# Side-chain swaps in a minibinder against a PaaI family thioesterase

The binder covered a surface of a bacterial PaaI family thioesterase formed by an N-terminal helix, a β-strand edge and the neighbouring sheet. One strand of the 68-residue binder paired with that edge through backbone hydrogen bonds. All structures and outcomes here were computed, and none was tested experimentally.

Target: MEELDSRYERIIRLRSDPSTFYALLGMRVEKLEEGRSCMALPVEKKHLNAGGVVHGGALASLADAAIAAALATLMDLQRESMITVEMKINYLAPVREGLVRAEGEVIQKGKSIAVGEACLYDAGGKMVAKATATFMIRQRA

Starting binder: SPLDRLSDEQKERIWERAQRRWLEAGGKAVSSDDLARLNVDGKVYVPPLDALDPSNPEDAIVLAAYRR

In silico complex, binder last:
Amino acid sequence: MEELDSRYERIIRLRSDPSTFYALLGMRVEKLEEGRSCMALPVEKKHLNAGGVVHGGALASLADAAIAAALATLMDLQRESMITVEMKINYLAPVREGLVRAEGEVIQKGKSIAVGEACLYDAGGKMVAKATATFMIRQRA
Amino acid sequence: SPLDRLSDEQKERIWERAQRRWLEAGGKAVSSDDLARLNVDGKVYVPPLDALDPSNPEDAIVLAAYRR
């Protein structure tokens, strides 16, 4: 058996710990490649706002997670960490049920600053949100 | 490795079927230990093990690799 790439294994495990924010919302990694990710959020009642649509905060959280996962594929996670500095998100269509899938991509990465984006889709493939984010990369103490 | 017997095309088919079944079953949360990792040309596809069908010969190869 060819062994799984250890970089990607760390990304998957860190995002699957049941005590984390990822598990709280029910996000999971679907696919990783260098500078890109796909993450999913199955829609549950807890995600819905008073009007019966997925809360913008849940979509923003998924977008942030997807861009972070994409950036993590380009980092040495034993020696480096990241933190979101800024994110802008536009909500393009409501989601009421099913699944939201986020495709994250690193647009540019320097030593300390990275810029990425995420496109979010409903189960039918309709774009429901688009985000851009800036991350700071730091060395671990 | 049992996974080395699978071509990239077979791994992609396995992943696509598993994702479809997972969604049809309600898209429930899946812990890291219940996910497969299929390496395809520098990508890692992460399908749920519970969405694999043991009667499908390609899926069975993945299930065998993960049941130990």

Every swap was made in the binder, and each variant was built on and compared with the best design so far.

## 1. p.Leu23Arg/p.Val44Glu/p.Val46Gln

Helical Leu23 contacted target Leu99. On the pairing strand, Val44 lay against target Leu4 and Tyr8, and Val46 against target Ile12, Val29 and Glu30. Predicted binding was much weaker, with no reliable bound arrangement. Putting polar groups into three largely hydrophobic contacts was probably costly.

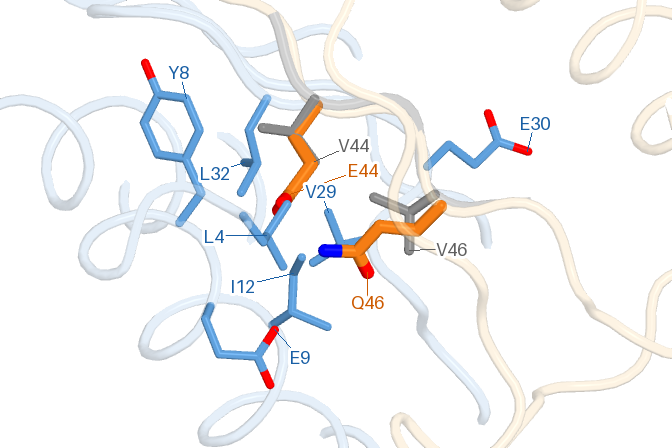
p.Val44Glu/p.Val46Gln overlaid on the earlier pose near target Tyr8 and Ile12, with old side chains gray, new ones orange and target residues blue. Each close-up shows one of several predicted models, with close polar atoms joined by dashes; a bond that most other predictions lack is treated as absent in the text.

## 2. p.Val46Phe

Besides its packing, Val46 hydrogen-bonded through its backbone to target Arg28 and Glu30. The variant was a far poorer predicted binder and could not be placed confidently. The ring may have been too bulky for a site held so close by strand pairing.

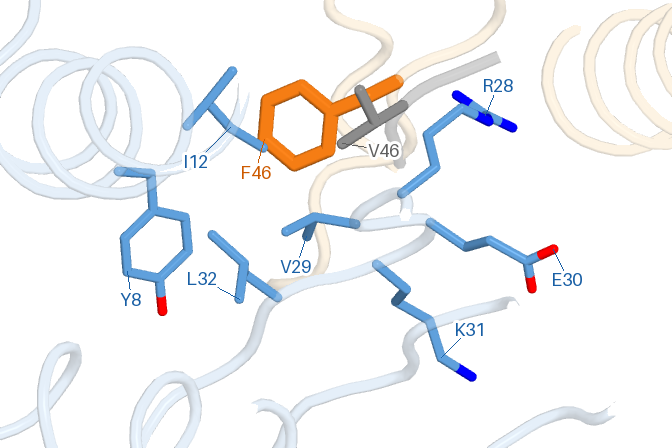
p.Val46Phe near target Ile12, Val29 and Glu30.

## 3. p.Ser1Asn/p.Gly42Ala/p.Val44Ser

Loop residues Ser1 and Gly42 only grazed the target, while Val44 paired with target Leu32. The predicted effect was strongly negative, leaving the pose uncertain. Lost hydrophobic packing at position 44 or a strained turn at 42 could have been responsible.

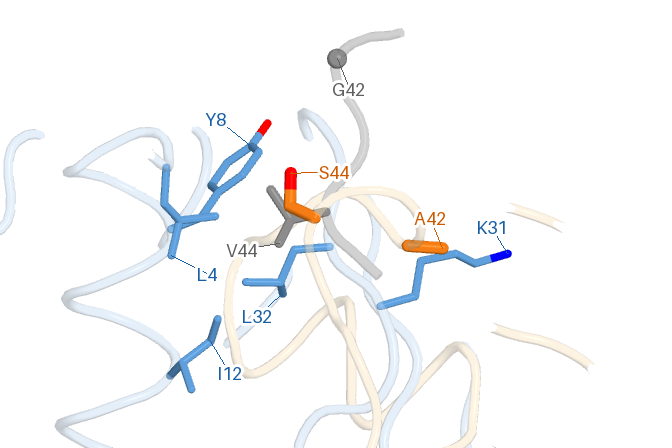
p.Gly42Ala/p.Val44Ser overlaid on the earlier pose near target Tyr8 and Leu32.

## 4. p.Lys43Met

Lys43, on the pairing strand, rested against target Glu33. Predicted binding was weaker. Methionine also reached target Lys31, while the binder's Trp22 and Val46 lost target Leu99 and Val29, respectively. These mixed changes offered no clear explanation.

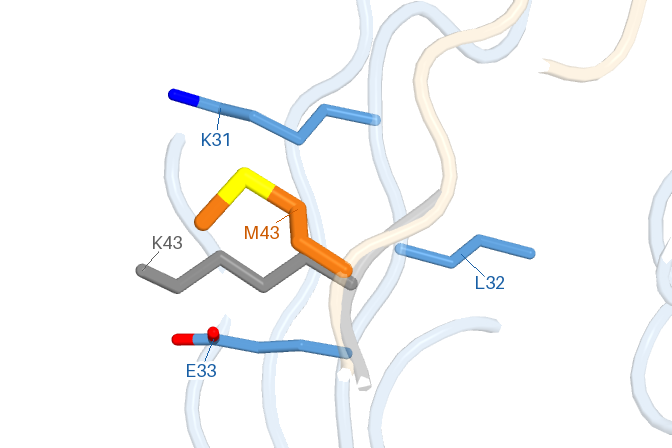
p.Lys43Met beside target Lys31 and Glu33.

## 5. p.Ser32Arg/p.Arg37Gln/p.Val44Trp

Loop residue Ser32 touched target Arg13. Arg37, on the first strand, contacted target Leu4 and Ile12 and formed a salt bridge with target Glu9; Val44 sat against the same helix. This variant was expected to be a much weaker binder, and no dependable pose emerged. Charge repulsion, the lost bridge and tryptophan's bulk were all plausible causes.

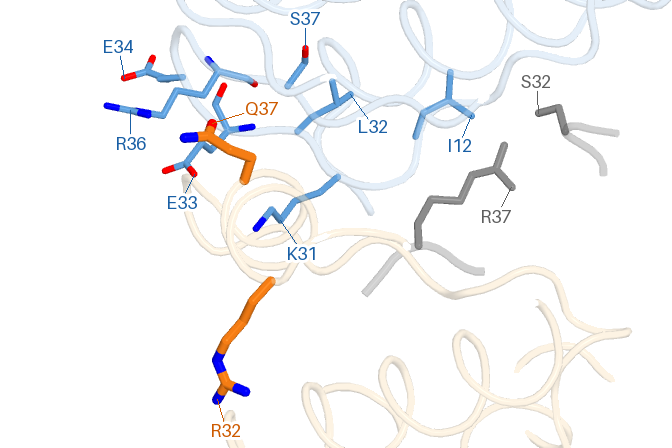
p.Ser32Arg/p.Arg37Gln overlaid on the earlier pose, with target Ile12, Lys31 and Glu33.

## 6. p.Leu3Ala/p.Trp22Phe/p.Leu35Ala

Helical Trp22 covered target Arg28, Ala40, Pro42 and Leu99, whereas Leu3 and Leu35 made little or no contact. Predicted binding was essentially unchanged, and the swaps were not kept. Phe22 retained target Arg28 and Leu99, perhaps enough to offset the polar contacts lost by the binder's Gln19 and Asp33.

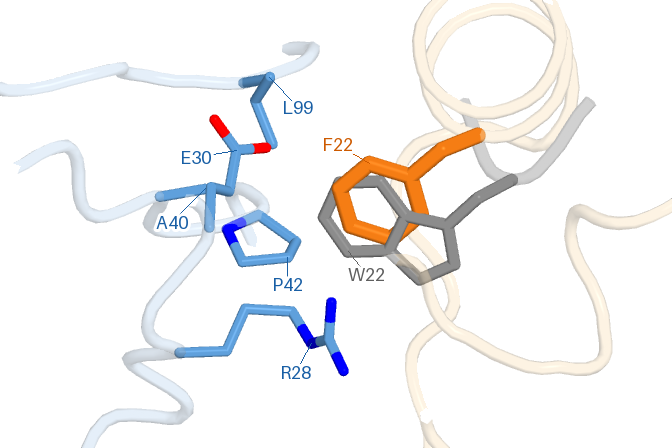
p.Trp22Phe near target Arg28, Pro42 and Leu99.

## 7. p.Val44Ile/p.Tyr45Trp/p.Pro48Arg

Along the pairing strand, Val44 contacted target Leu4 and Tyr8, Tyr45 target Lys31, and Pro48 target Arg28. The result was a far poorer predicted binder without a trustworthy pose. Arginine facing target Arg28 may have been repulsive, although no swap was isolated.

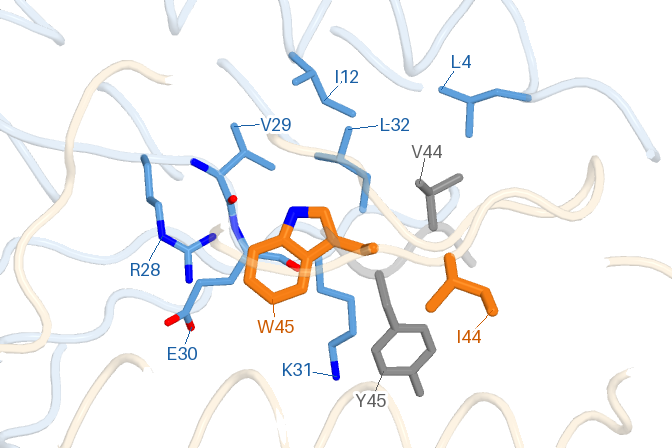
p.Val44Ile/p.Tyr45Trp overlaid on the earlier pose near target Leu4 and Lys31.

## 8. p.Ser1Trp

The terminal Ser1 brushed target Glu2. The predicted effect was negative. Tryptophan settled against target Met1, and the same two contacts disappeared as in variant 4. Packing against a probably mobile chain end may have offered little.

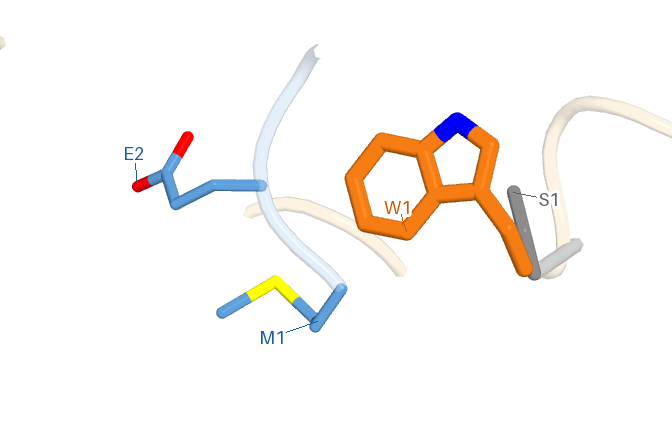
p.Ser1Trp beside target Met1 and Glu2.

## 9. p.Trp15Phe/p.Gln19Thr/p.Lys43Val

Helical Trp15 and Gln19 both packed against and hydrogen-bonded to target Glu30, with Gln19 also bonding to target Arg28. Lys43 touched target Glu33. Predicted binding was stronger, and this became the best design so far.

Phe15 kept its packing, Thr19 made only light contact, and Val43 spanned target Lys31 and Glu33. Valine's preference for strands may have helped, but credit could not be assigned. The two contacts lost in variants 4 and 8 vanished here too, so their loss alone did not explain those setbacks.

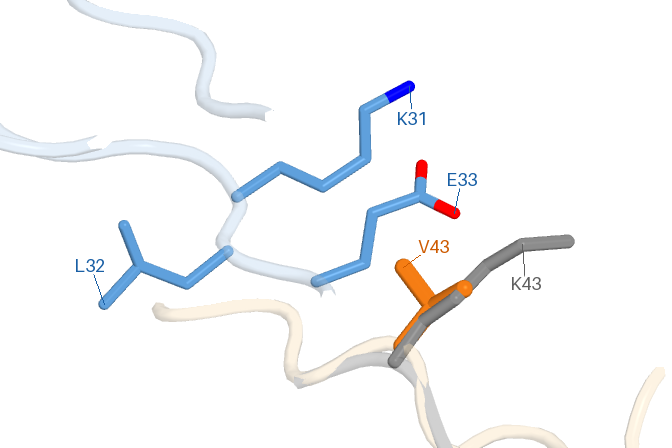
p.Lys43Val beside target Lys31 and Glu33.

## 10. p.Ser32Phe

Ser32 reached only target Arg13. The variant was a better predicted binder and was carried forward. Phe32 lay across target Glu9, Ile12 and Arg13, probably burying isoleucine and the carbon stems of its charged neighbours. The gain came despite the binder's Asp33 and Arg37 losing their salt bridges.

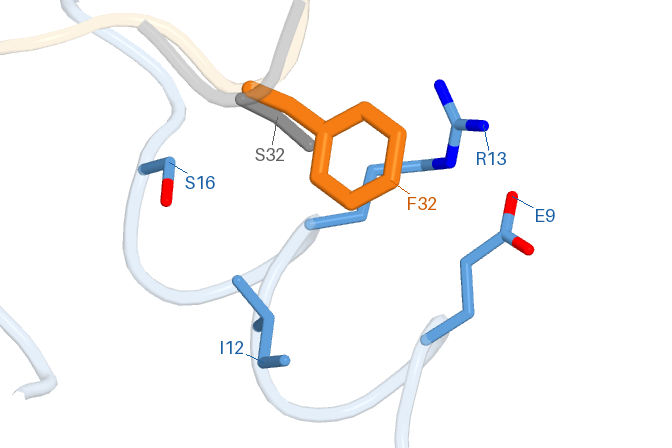
p.Ser32Phe against target Glu9, Ile12 and Arg13.

## 11. p.Ala29Pro/p.Val44Leu/p.Ala51Gly

Loop residues Ala29 and Ala51 had no lasting target contacts, and Val44 now packed only on target Tyr8. The predicted effect was about neutral, so the swaps were dropped. Pro29 reached target Ala23, while Leu44 reproduced valine's contacts, suggesting that leucine was tolerated.

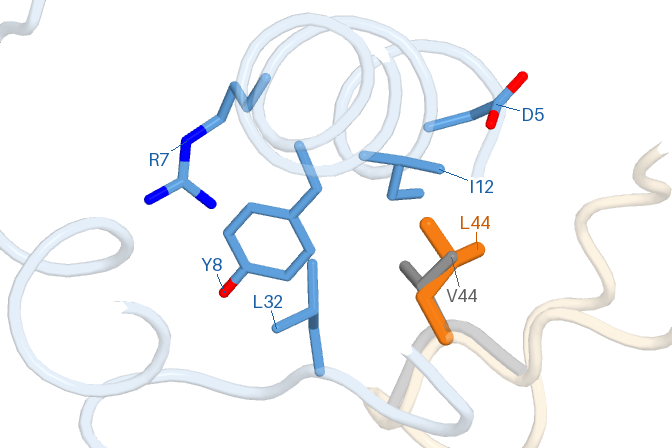
p.Val44Leu near target Tyr8 and Leu32.

## 12. p.Leu23Thr

Leu23 now rested on target Pro42 and Leu99. Predicted binding was far weaker. Threonine made no stable contact, the binder shifted, and its Arg37, Asn39 and Tyr66 lost contacts with the target helix. Leucine's hydrophobic reach apparently anchored the pose.

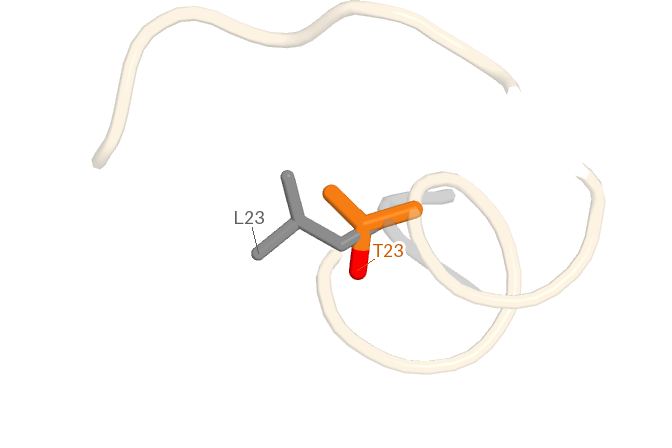
p.Leu23Thr with the old binder overlaid on the new pose and no target residue close enough to draw.

## 13. p.Val30Pro/p.Val44Leu/p.Pro47Leu

Loop residue Val30 packed on target Arg28, Pro47 skimmed it, and Val44 contacted target Tyr8. The variant was expected to be a stronger binder and became the best design so far.

Leu44 reached target Leu4, Asp5 and Tyr8, while Pro30 and Leu47 kept their predecessors' contacts. Broader packing may have helped, though the same leucine brought no evident gain in variant 11.

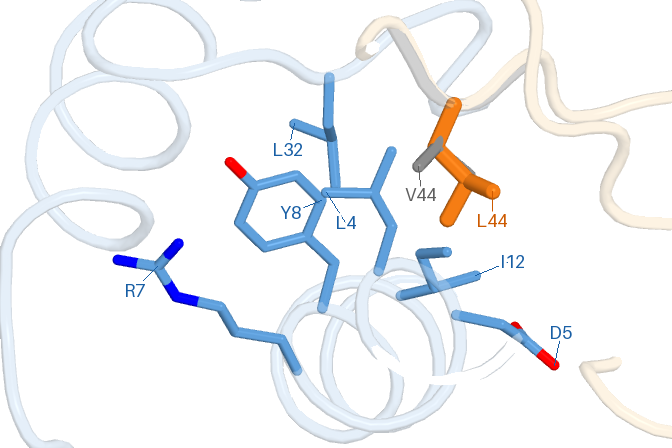
p.Val44Leu among target Leu4, Asp5 and Tyr8.

## 14. p.Lys11Tyr/p.Phe15Arg/p.Arg37Lys

Lys11 had no persistent contact, and Phe15 lay on target Glu30 and Lys31. Arg37 contacted target Ile12 and now formed a salt bridge with target Asp5. The predicted effect was strongly negative.

Arg15 bridged to target Glu30 but sat near positively charged target Lys31 and Arg101. Lys37 packed only on target Leu4, and Tyr11 stayed clear. Repulsion and lost packing probably outweighed the new polar contacts.

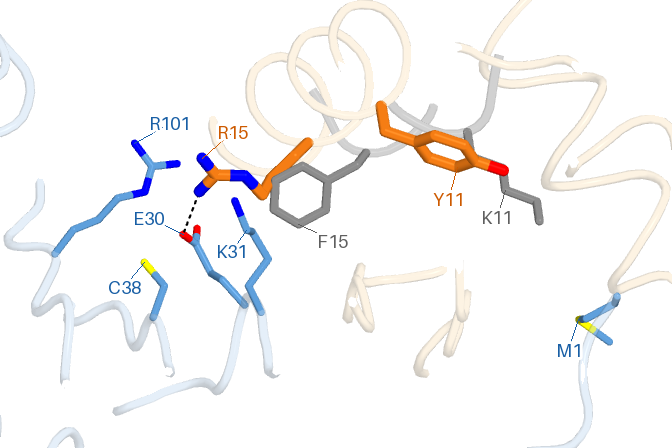
p.Lys11Tyr/p.Phe15Arg with target Glu30, Lys31 and Arg101.

## 15. p.Ser31Pro

Loop residue Ser31 lightly touched target Ser16. Predicted binding was stronger, and the swap was kept. Proline made the same faint contact and several others disappeared, so contacts did not explain the gain. It may have stiffened the loop carrying the binder's Phe32.

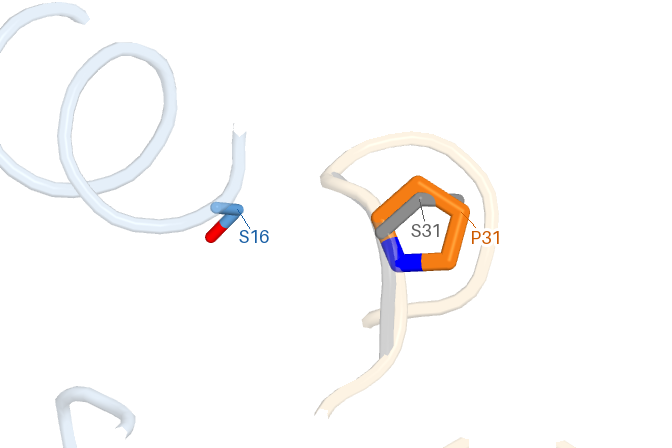
p.Ser31Pro near target Ser16.

## 16. p.Phe32His

Phe32 covered target Glu9, Ile12 and Arg13. The variant was a poorer predicted binder. Histidine hydrogen-bonded to Glu9 and still contacted the other two, while the binder's Arg37 left target Asp5 and Ile12 for Glu9. The more polar ring probably suited this patch less well.

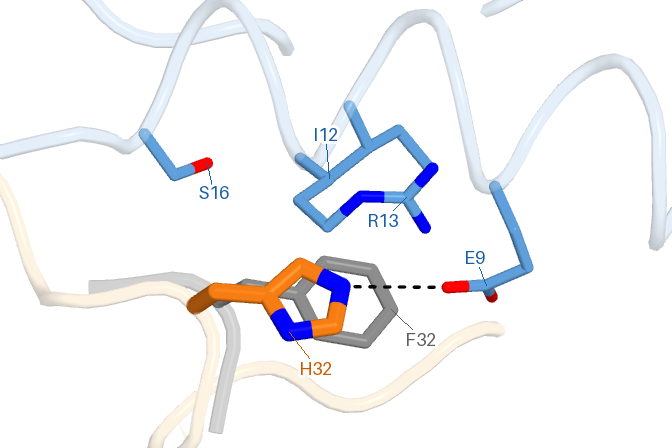
p.Phe32His against target Glu9, Ile12 and Arg13.

## 17. p.Phe15Trp

Phe15 packed on target Glu30 and Lys31. Restoring the original tryptophan made predicted binding weaker. Both rings touched the same residues, leaving the cause unclear, but the result suggested that phenylalanine had contributed in variant 9.

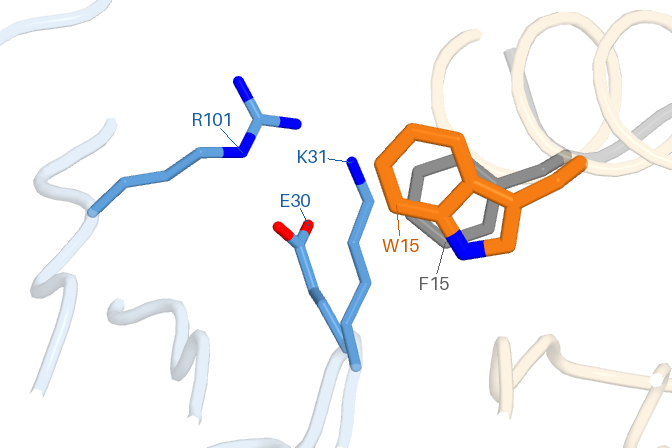
p.Phe15Trp beside target Glu30 and Lys31.

## 18. p.Arg37Lys

Arg37 contacted target Asp5 and Ile12, forming a salt bridge with the former. The variant was expected to be a weaker binder. Lysine retained only Ile12, suggesting that arginine's reach and broad guanidinium group mattered beyond charge.

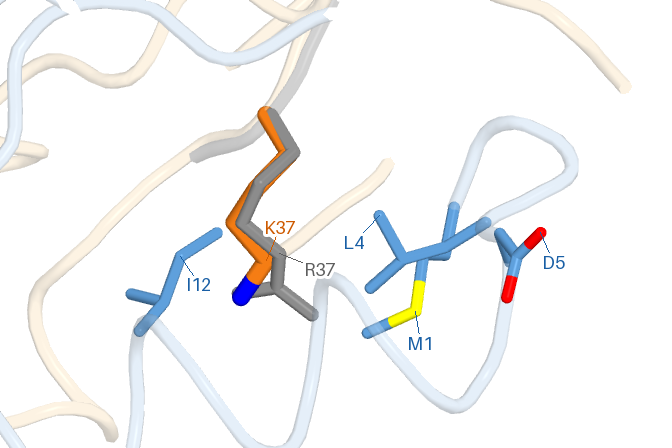
p.Arg37Lys near target Asp5 and Ile12.

## The final design and what the predictions favor

Variant 15 was the best overall, combining the swaps from variants 9, 10, 13 and 15. Its interface was confidently modelled, and its predicted binding was far stronger than the starting design's.

Final binder: SPLDRLSDEQKERIFERATRRWLEAGGKAPPFDDLARLNVDGVLYVLPLDALDPSNPEDAIVLAAYRR

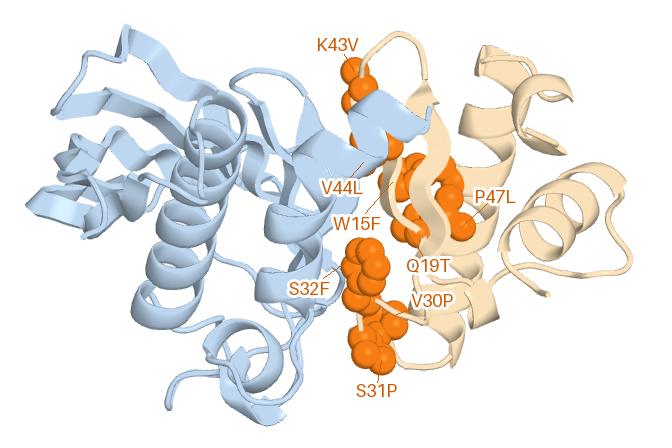
The final complex, with the target pale blue, the binder pale orange and side chains changed from the start as orange spheres.

The predictions favored a binder strand paired with target Glu30 and Leu32, carrying compact Val46 and an aliphatic residue such as Leu44 toward the target helix. Binder Phe32 and Arg37 covered more of that helix, outperforming histidine and lysine, respectively. Over the sheet, the predictions favored binder Phe15 on target Glu30 and Lys31, and Leu23 on target Pro42 and Leu99, beside an aromatic residue at binder position 22. Proline helped at binder position 31.

Single swaps argued against a bulky ring at binder position 46, a short polar residue at 23, methionine at 43 and tryptophan at 1 or 15. Combined swaps cautioned, less firmly, against polar residues at 44 and positive charges facing the target's basic residues. Overall, the predictions favored well-fitted nonpolar packing, even on this heavily charged surface.